# A Nanobody on the Helical and Acidic Face of an ASCH Domain

The target is an ASCH domain-containing protein from Actinomycetes, and the sequence shown may be one domain of it. The binder covers a mixed surface: greasy patches on the target's helices, clusters of acidic side chains, and loops that offer backbone groups for hydrogen bonding. The binder is a nanobody, a single antibody domain that makes contact mostly through three loops, CDR1, CDR2 and CDR3. A structure prediction model generated all the structures and binding outcomes described here; none was measured.

Target sequence: MDLAPAHQRYWQAYLDQLPAEADDLRNSRVIVEPAGSPAITDHLIDLYLAGTKTAGSGLLADYESAGDPLPRVGDHWVALGASGEPRSILRTESVETHAFRDVPERIAHAEGEGDRTLATWRRLHAEFYAPHLEAWGVEDLEQATVVTEFFALVFGEQGLAE
Starting nanobody: QVQLQESGGGSVQAGGSLTLSCAASGYTFELYIMGWFRQAPGKENEGVAAINYDGTPITYADSVKGRFTISRDNAKDTVYLRMNSLKPEDTAIYYCASFFVIRRFGPEPLYWGQGTQVTVSS

Folding the sequences together gives this model.
């Protein structure tokens, strides 16, 4: 893996704490990127470190339109702060799909944004998706496939006990 | 229809102050993270400040820390940027924006204002 030196040291520090029998897990996909633009990446990382945000959702049609790989169990993400320094490693623990109308409240709660209610989750996601639906080929949002990944903090600035 | 409309821009001498306002309509403003961005001539768009839905500031660019203050009034659907001790390098078009988080991270801002010019002369 050809990471920048600081990123490699951070990744290696995580690998060094793994038991020897876990070596096969180290072939997982590793993504190194911020949690968003510099304006918000540290805020989102703080949610990950606090355990407040443990899931994220998007539409399957969005992934397909962008040509983005879908999340899969065992993916690792080295989340970078606003200055490009690694601040946490998240591991994808499970992936669920639901029709938009069927997304359960537990997903809204796990996403950790706003008041964490399903009603708010639905309103915000519908508002966000609406201007994109035509370009994504989505005719009925209520039946559109939502992809939700659940992730765990596996390495961080203050460790897993935070 | 979503609309973000900036106001309060203008020309000011170095060391002066301005307060920008951004009035929002057509969406559920109080549930979004809001931010201010700026674009100087010939440069890429730069994040200046961001504020959580509850009015807690999230971040400031290093170049504006201690000089700029972001705030919001959810009853008026308005976000503000108070700019003190202005410098010529603060000259830019300033935009407000709404953020929404999808997947595990936040994409580029979802809604943008039309921008307001700030010019700081020496």
């Amino acid at each position: 893996m050809d990471l920048a030196p600081a990123h490699q040291r951070y990744w290696q520090a995580y690998l060094d704490q793994l038991p020897a029998e876990a070596d096969d897990l180290r072939n997982s996909r590793v993504i190194v990127e911020p949690a968003g633009s510099p304006a918000i990446t540290d805020h989102l990382i703080d949610l990950y470190l606090a355990g407040t945000k443990t899931a994220g959702s998007g539409l399957l049609a969005d992934y397909e339109s962008a040509g983005d790989p879908l999340p899969r169990v065992g993916d690792h993400w080295v989340a970078l702060g606003a200055s490009g320094e690694p601040r946490s490693i998240l591991r994808t623990e499970s992936v669920e799909t639901h029709a938009f109308r069927d997304v359960p409240e537990r997903i809204a709660h796990a996403e950790g944004e706003g008041d964490r209610t399903l009603a708010t989750w639905r309103r915000l996601h519908a508002e966000f998706y609406a201007p994109h639906l035509e370009a994504w080929g989505v005719e009925d949002l209520e039946q559109a496939t939502v992809v939700t990944e659940f992730f765990a903090l596996v390495f961080g600035e203050q460790g897993l006990a935070e | 229809q979503v609309q973000l409309q900036e106001s309060g821009g203008g020309s000011v001498q170095a060391g002066g102050s301005l307060t920008l306002s951004c009035a929002a309509s057509g969406y559920t403003f109080e549930l979004y993270i809001m931010g201010w961005f700026r674009q100087a001539p010939g440069k890429e768009n730069e994040g200046v400040a961001a504020i959580n839905y509850d009015g807690t500031p999230i971040t400031y660019a290093d170049s504006v820390k201690g000089r700029f203050t972001i705030s919001r009034d959810n009853a008026k659907d308005t976000v503000y940027l108070r700019m003190n001790s202005l410098k010529p390098e603060d000259t830019a078009i300033y935009y407000c924006a709404s953020f929404f988080v999808i997947r595990r991270f936040g994409p580029e801002p979802l809604y943008w204002g039309q921008g307001t010019q700030v010019t700081v002369s020496s």

Residues are numbered sequentially along each chain, not by an antibody scheme. In the starting complex, binder F100 in CDR3 packs against target L124, H125 and F128. Nearby in CDR3, binder R103 forms salt bridges with target D62 and D68, and binder R104 forms one with target E149. In CDR2, the side chain of binder Y53 hydrogen-bonds to the backbone of target G114. In CDR1, binder T28 and Y32 hydrogen-bond to target E127. This design is the first current lead.

## The CDR3 loop against the helix and the acids

The first mutant, F99Y/F100L/R103V, is predicted to bind far worse, and the lead stays. In the lead, binder F99 packs on target I40, F100 on the helix, and R103 pairs with D62 and D68. The model finds no dependable placement for the mutant, so its new contacts cannot be read. Uncharged valine cannot form those salt bridges, which may contribute, but the three mutations are not separated.

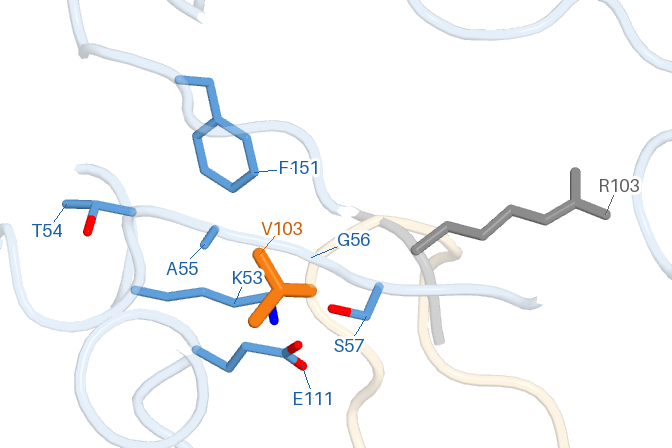
Close-up of R103V laid onto the earlier design's pose, with the old side chain gray, the new one orange and target residues, including G56, S57 and E111, blue. Only one of the repeated predictions is pictured each time, with dashes for its possible hydrogen bonds; the discussion ignores those that don't recur across predictions.

F100H/G106R is strongly disfavored by the calculation, so the lead is unchanged. F100 supplies a large greasy ring to target L124, H125 and F128, while binder G106 shares a backbone-to-backbone hydrogen bond with target A35. The model no longer places the binder reliably. Histidine is more polar than phenylalanine, and arginine is far bulkier than glycine; either change could be disruptive.

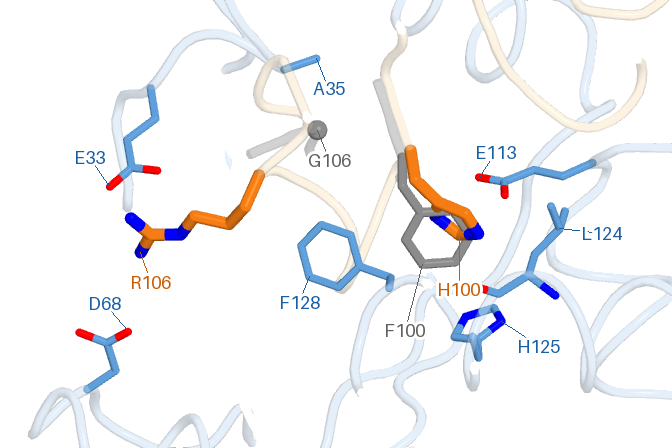
Close-up of F100H and G106R near target A35, L124, H125 and F128.

A50W/T59V/F100L is predicted to destabilize the complex severely and is set aside. Binder A50 and T59, both in CDR2, only graze target A39 in the lead, whereas F100 is well packed on the helix. No trustworthy pose emerges for the mutant. Tryptophan is much larger than alanine and may crowd the interface, though this set cannot show which mutation does the harm.

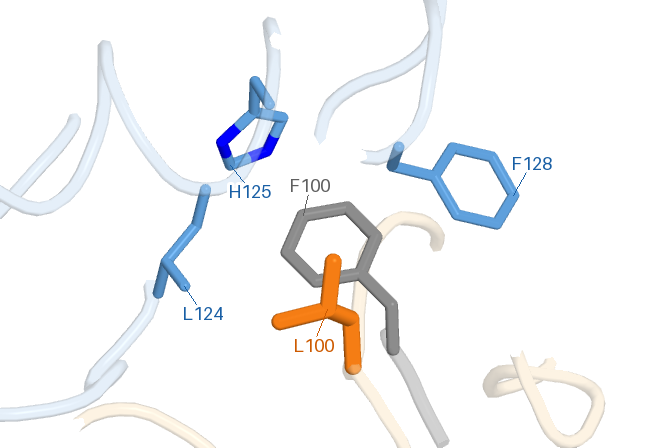
Close-up of F100L beside target L124, H125 and F128.

For F100I/R103G, predicted binding is weaker, and the lead is kept. This mutant does have a readable pose. I100 still packs on target L124 but no longer on H125 or F128. G103 keeps the backbone-to-backbone hydrogen bond with target S57 but loses the salt bridges to D62 and D68 and the packing on Y63. New contacts from binder I102, F105 and P107 do not make up the difference. Losing the aromatic ring and the positive charge together is a likely cause.

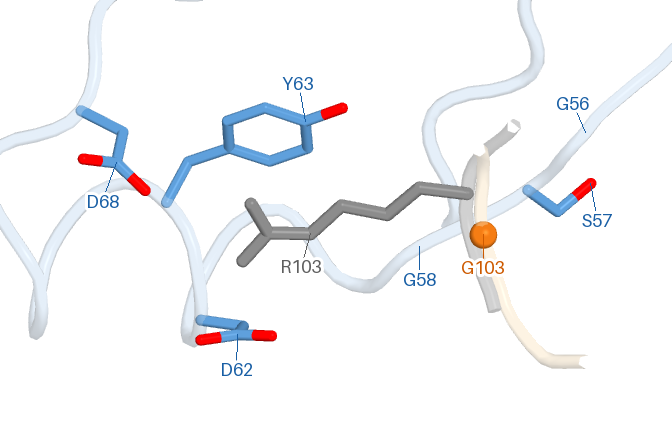
Close-up of R103G near target S57, D62, Y63 and D68.

## CDR2 at the G114 loop

Y53R, a single mutation, is predicted to bind far worse, and the lead stands. The lead's Y53 packs on target G114, and its side chain hydrogen-bonds to that residue's backbone. With arginine there, the model loses a settled pose. The neighboring target residues E113 and D115 are acidic, yet a positive charge does not rescue the mutant, so the loss of tyrosine's aromatic ring probably matters.

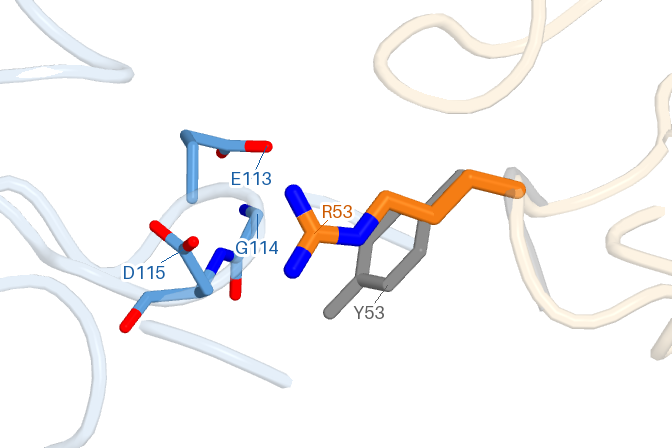
Close-up of Y53R laid onto the earlier design's pose, near target E113, G114 and D115.

## CDR1 and the middle of CDR3

T28L/F99Q/F100M is heavily disfavored by the calculation and is not carried forward. Binder T28 packs on target R123 and hydrogen-bonds to E127, F99 packs on I40, and F100 covers the helix. The mutant has no reliable pose to compare. Leucine's side chain cannot hydrogen-bond, and glutamine is a polar replacement next to greasy I40; both are plausible costs, but neither is isolated.

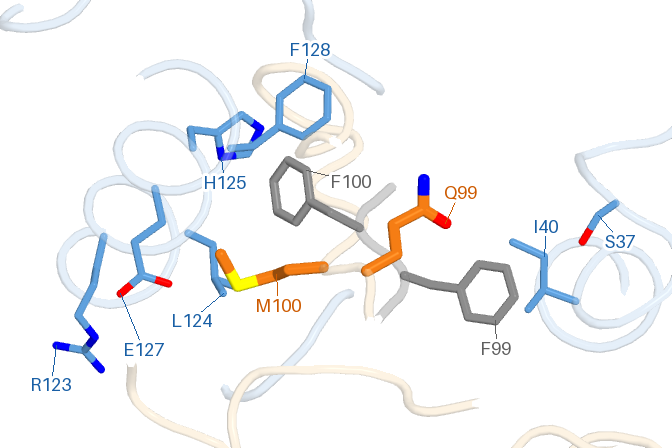
Close-up of F99Q and F100M laid onto the earlier design's pose, near target I40, L124, H125 and F128.

F99I/I102P is predicted to bind better and becomes the current lead. I99 makes only slight contact, near target L44 and L47. P102 keeps the packing on target F128 and takes up a backbone-to-backbone hydrogen bond with S57, which R103 gives up. The whole pose shifts: R103 now also packs on target G58, while R104 loses its backbone hydrogen bond to Y48. Proline's rigidity may help hold the loop, but the pair was not split, and the contacts do not fully explain the gain.

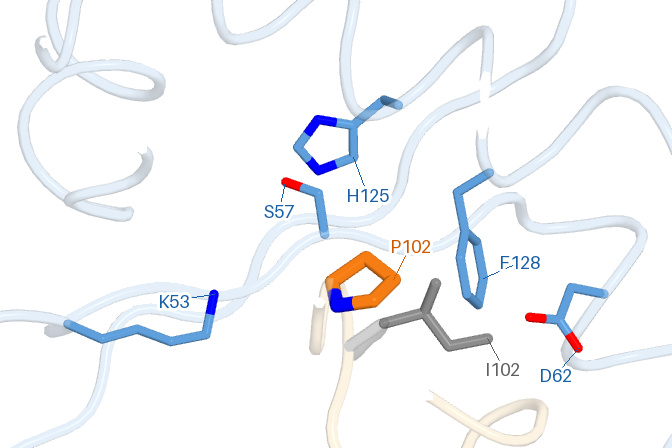
Close-up of I102P near target S57, H125 and F128.

R103T, made alone on this lead, is predicted to bind far worse, and the lead remains. The lead's R103 forms salt bridges with target D62 and D68 and packs on G58 and Y63. No dependable pose is found with threonine. A short, uncharged side chain cannot pair with those acids, the likeliest reason here.

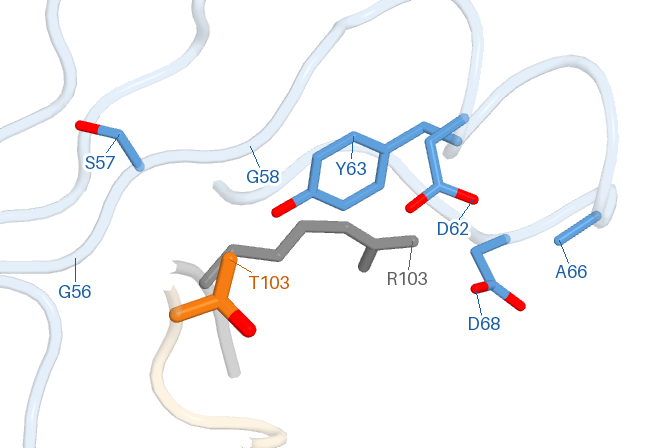
Close-up of R103T near target G58, D62, Y63 and D68.

## CDR2 beside the H43 helix

P57V, also a single mutation, is predicted to stabilize the complex and becomes the new current lead. P57 has no steady contact with the target, whereas V57 packs on target H43, D46 and L47. The pose shifts again, bringing binder I33 and A50 onto H43 and T59 onto D42. In exchange, F105 loses packing on target I31 and E33, and P107 loses D62. A greasy side chain facing L47 probably helps.

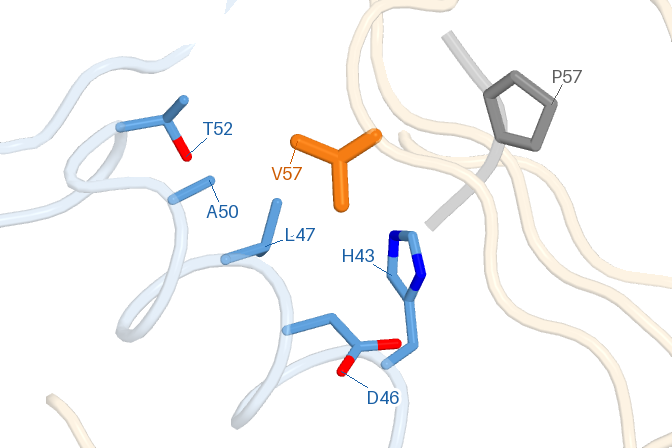
Close-up of P57V, with the old binder laid onto the new pose, near target H43, D46 and L47.

With T59V/R103K/E108T, predicted binding is far weaker, so the lead holds. In this lead, binder T59 hydrogen-bonds to target H43 and D46; V59 still packs on both but has no group to hydrogen-bond with. K103 remains positively charged and keeps its salt bridge with D62 but not the one with D68. T108 barely touches S37, much as E108 did. V57 also loses its packing on H43 and D46. The missing polar contacts are a reasonable suspect, though the mutations arrive together.

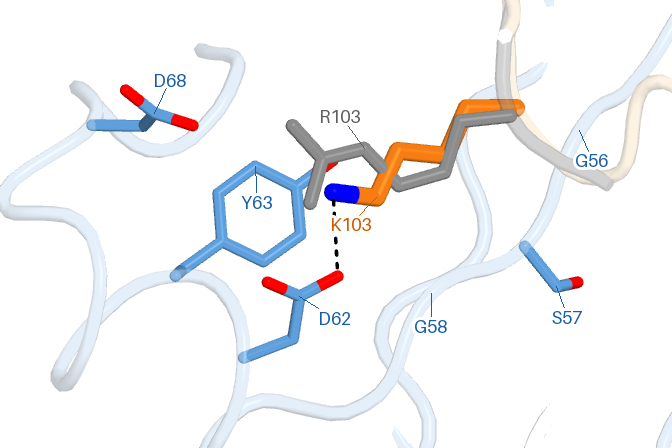
Close-up of R103K near target G58, D62, Y63 and D68.

V57P/F100H is predicted to bind far worse and is dropped. It restores proline at binder position 57, removing the side chain that packs on target H43, D46 and L47. It also replaces F100, which in this lead packs on E113 as well as L124, H125 and F128. The model gives no dependable pose. Both mutations remove greasy surface, a likely handicap, but their shares are unknown.

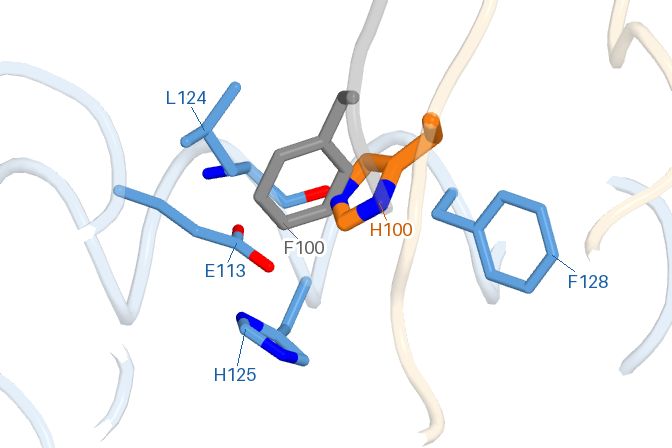
Close-up of F100H near target E113, L124, H125 and F128.

## CDR1 and CDR3 between R123 and D62

L31I/F100N/P109L leaves predicted binding about the same, and the lead is retained. I31 keeps the packing of L31 on target G114, T120 and L124. N100 loses E113 and H125, though its side chain gains a hydrogen bond to the backbone of L124. L109 newly packs on target E127 and F128. Elsewhere, R104 loses a salt bridge with E33, and G106 its backbone hydrogen bond with A35. Gains and losses seem to offset each other.

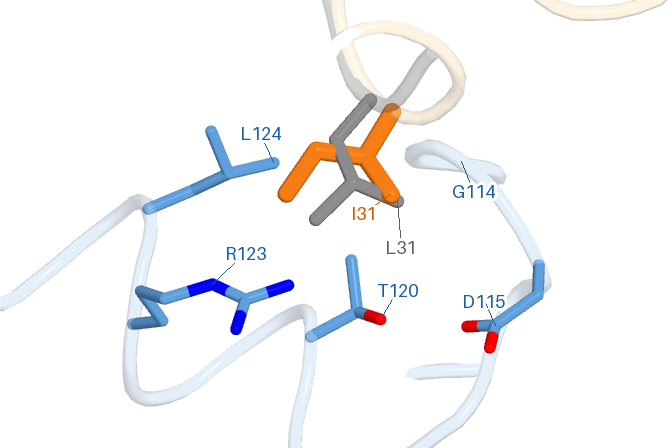
Close-up of L31I near target G114, T120 and L124.

R103T, tried again on the lead that now carries V57, is predicted to bind about equally well and is not adopted. T103 loses both salt bridges, to target D62 and D68, and makes only light contact with K53, S57 and their neighbors. The same mutation was strongly disfavored before P57V, so its effect depends on the rest of the interface. The contacts do not show what compensates.

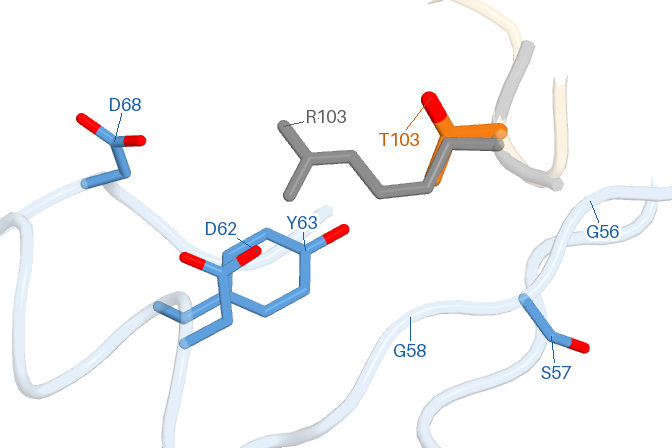
Close-up of R103T near target S57, D62, Y63 and D68.

T28S/F100L/P109L is favored by the calculation and becomes the current lead. S28 keeps the hydrogen bond to target R123. L100 still packs on E113, L124 and F128 but gives up H125, which binder P102 now reaches. L109 packs on F128, where P109 had no steady contact, and Y53 adds packing on D115. The extra greasy contact from L109 may help, but no mutant isolates it.

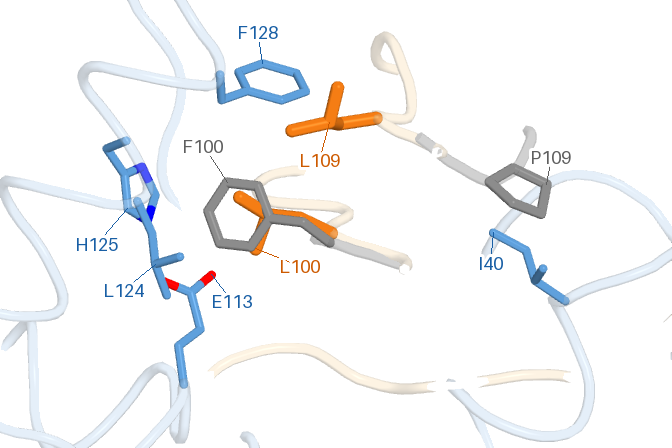
Close-up of F100L and P109L near target L124, H125 and F128.

Y32R/N52D/R103Q is predicted to destabilize the complex severely, and the lead stays. R32 keeps packing on target L124 and exchanges a hydrogen bond with E127 for a salt bridge. D52, like N52, hardly touches the target. Q103 packs only on G58, losing Y63 and both salt bridges. The missing charge may contribute, but R103T was tolerated on the previous lead, so the contacts leave the size of this drop partly unexplained.

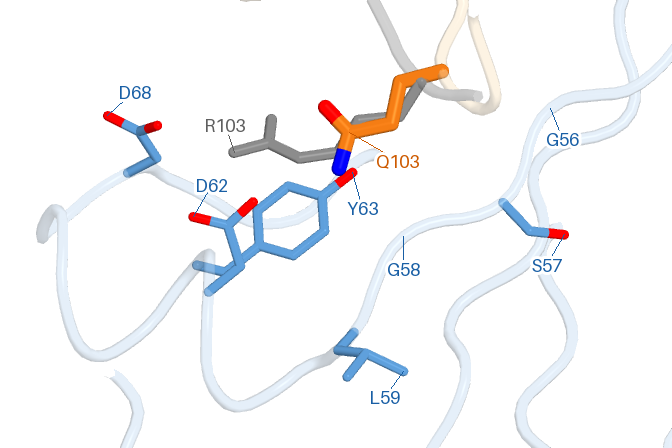
Close-up of R103Q near target G58, D62, Y63 and D68.

The overall best is therefore the T28S/F100L/P109L mutant, which also carries F99I, I102P and P57V. It is predicted to bind far better than the starting design.

Final nanobody: QVQLQESGGGSVQAGGSLTLSCAASGYSFELYIMGWFRQAPGKENEGVAAINYDGTVITYADSVKGRFTISRDNAKDTVYLRMNSLKPEDTAIYYCASILVPRRFGPELLYWGQGTQVTVSS

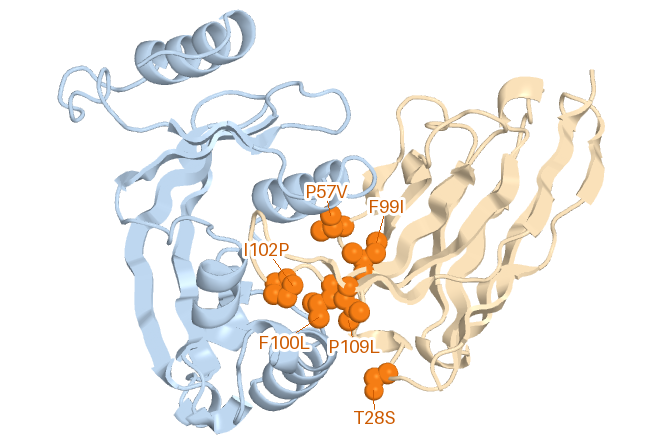
The whole final complex, with the target pale blue, the binder pale orange and the side chains that differ from the start shown as orange spheres.

## What this target wants from a binder

The predictions favor a greasy side chain at binder position 100, facing target L124 and F128. Phenylalanine and leucine both appear in leads, although leucine also appears in failed combinations. Histidine fails in both sets that include it, while asparagine is tolerated in one.

At position 103, arginine is the safest choice, opposite target D62 and D68. Threonine is tolerated on one lead but not on another, and lysine, glutamine, glycine and valine appear only in weaker combinations.

In CDR2, tyrosine at 53 suits the G114 loop and arginine does not. Valine at 57 has the clearest support, since it was tested alone. Threonine at 59 offers hydrogen bonds to target H43 and D46 that valine cannot.

Isoleucine at 99 with proline at 102, and leucine at 109, belong to improved sets, but their separate contributions are unknown. A small polar residue at 28 keeps the contact with target R123. The predictions advise caution about bulk at positions 50 and 106, though neither was tested alone.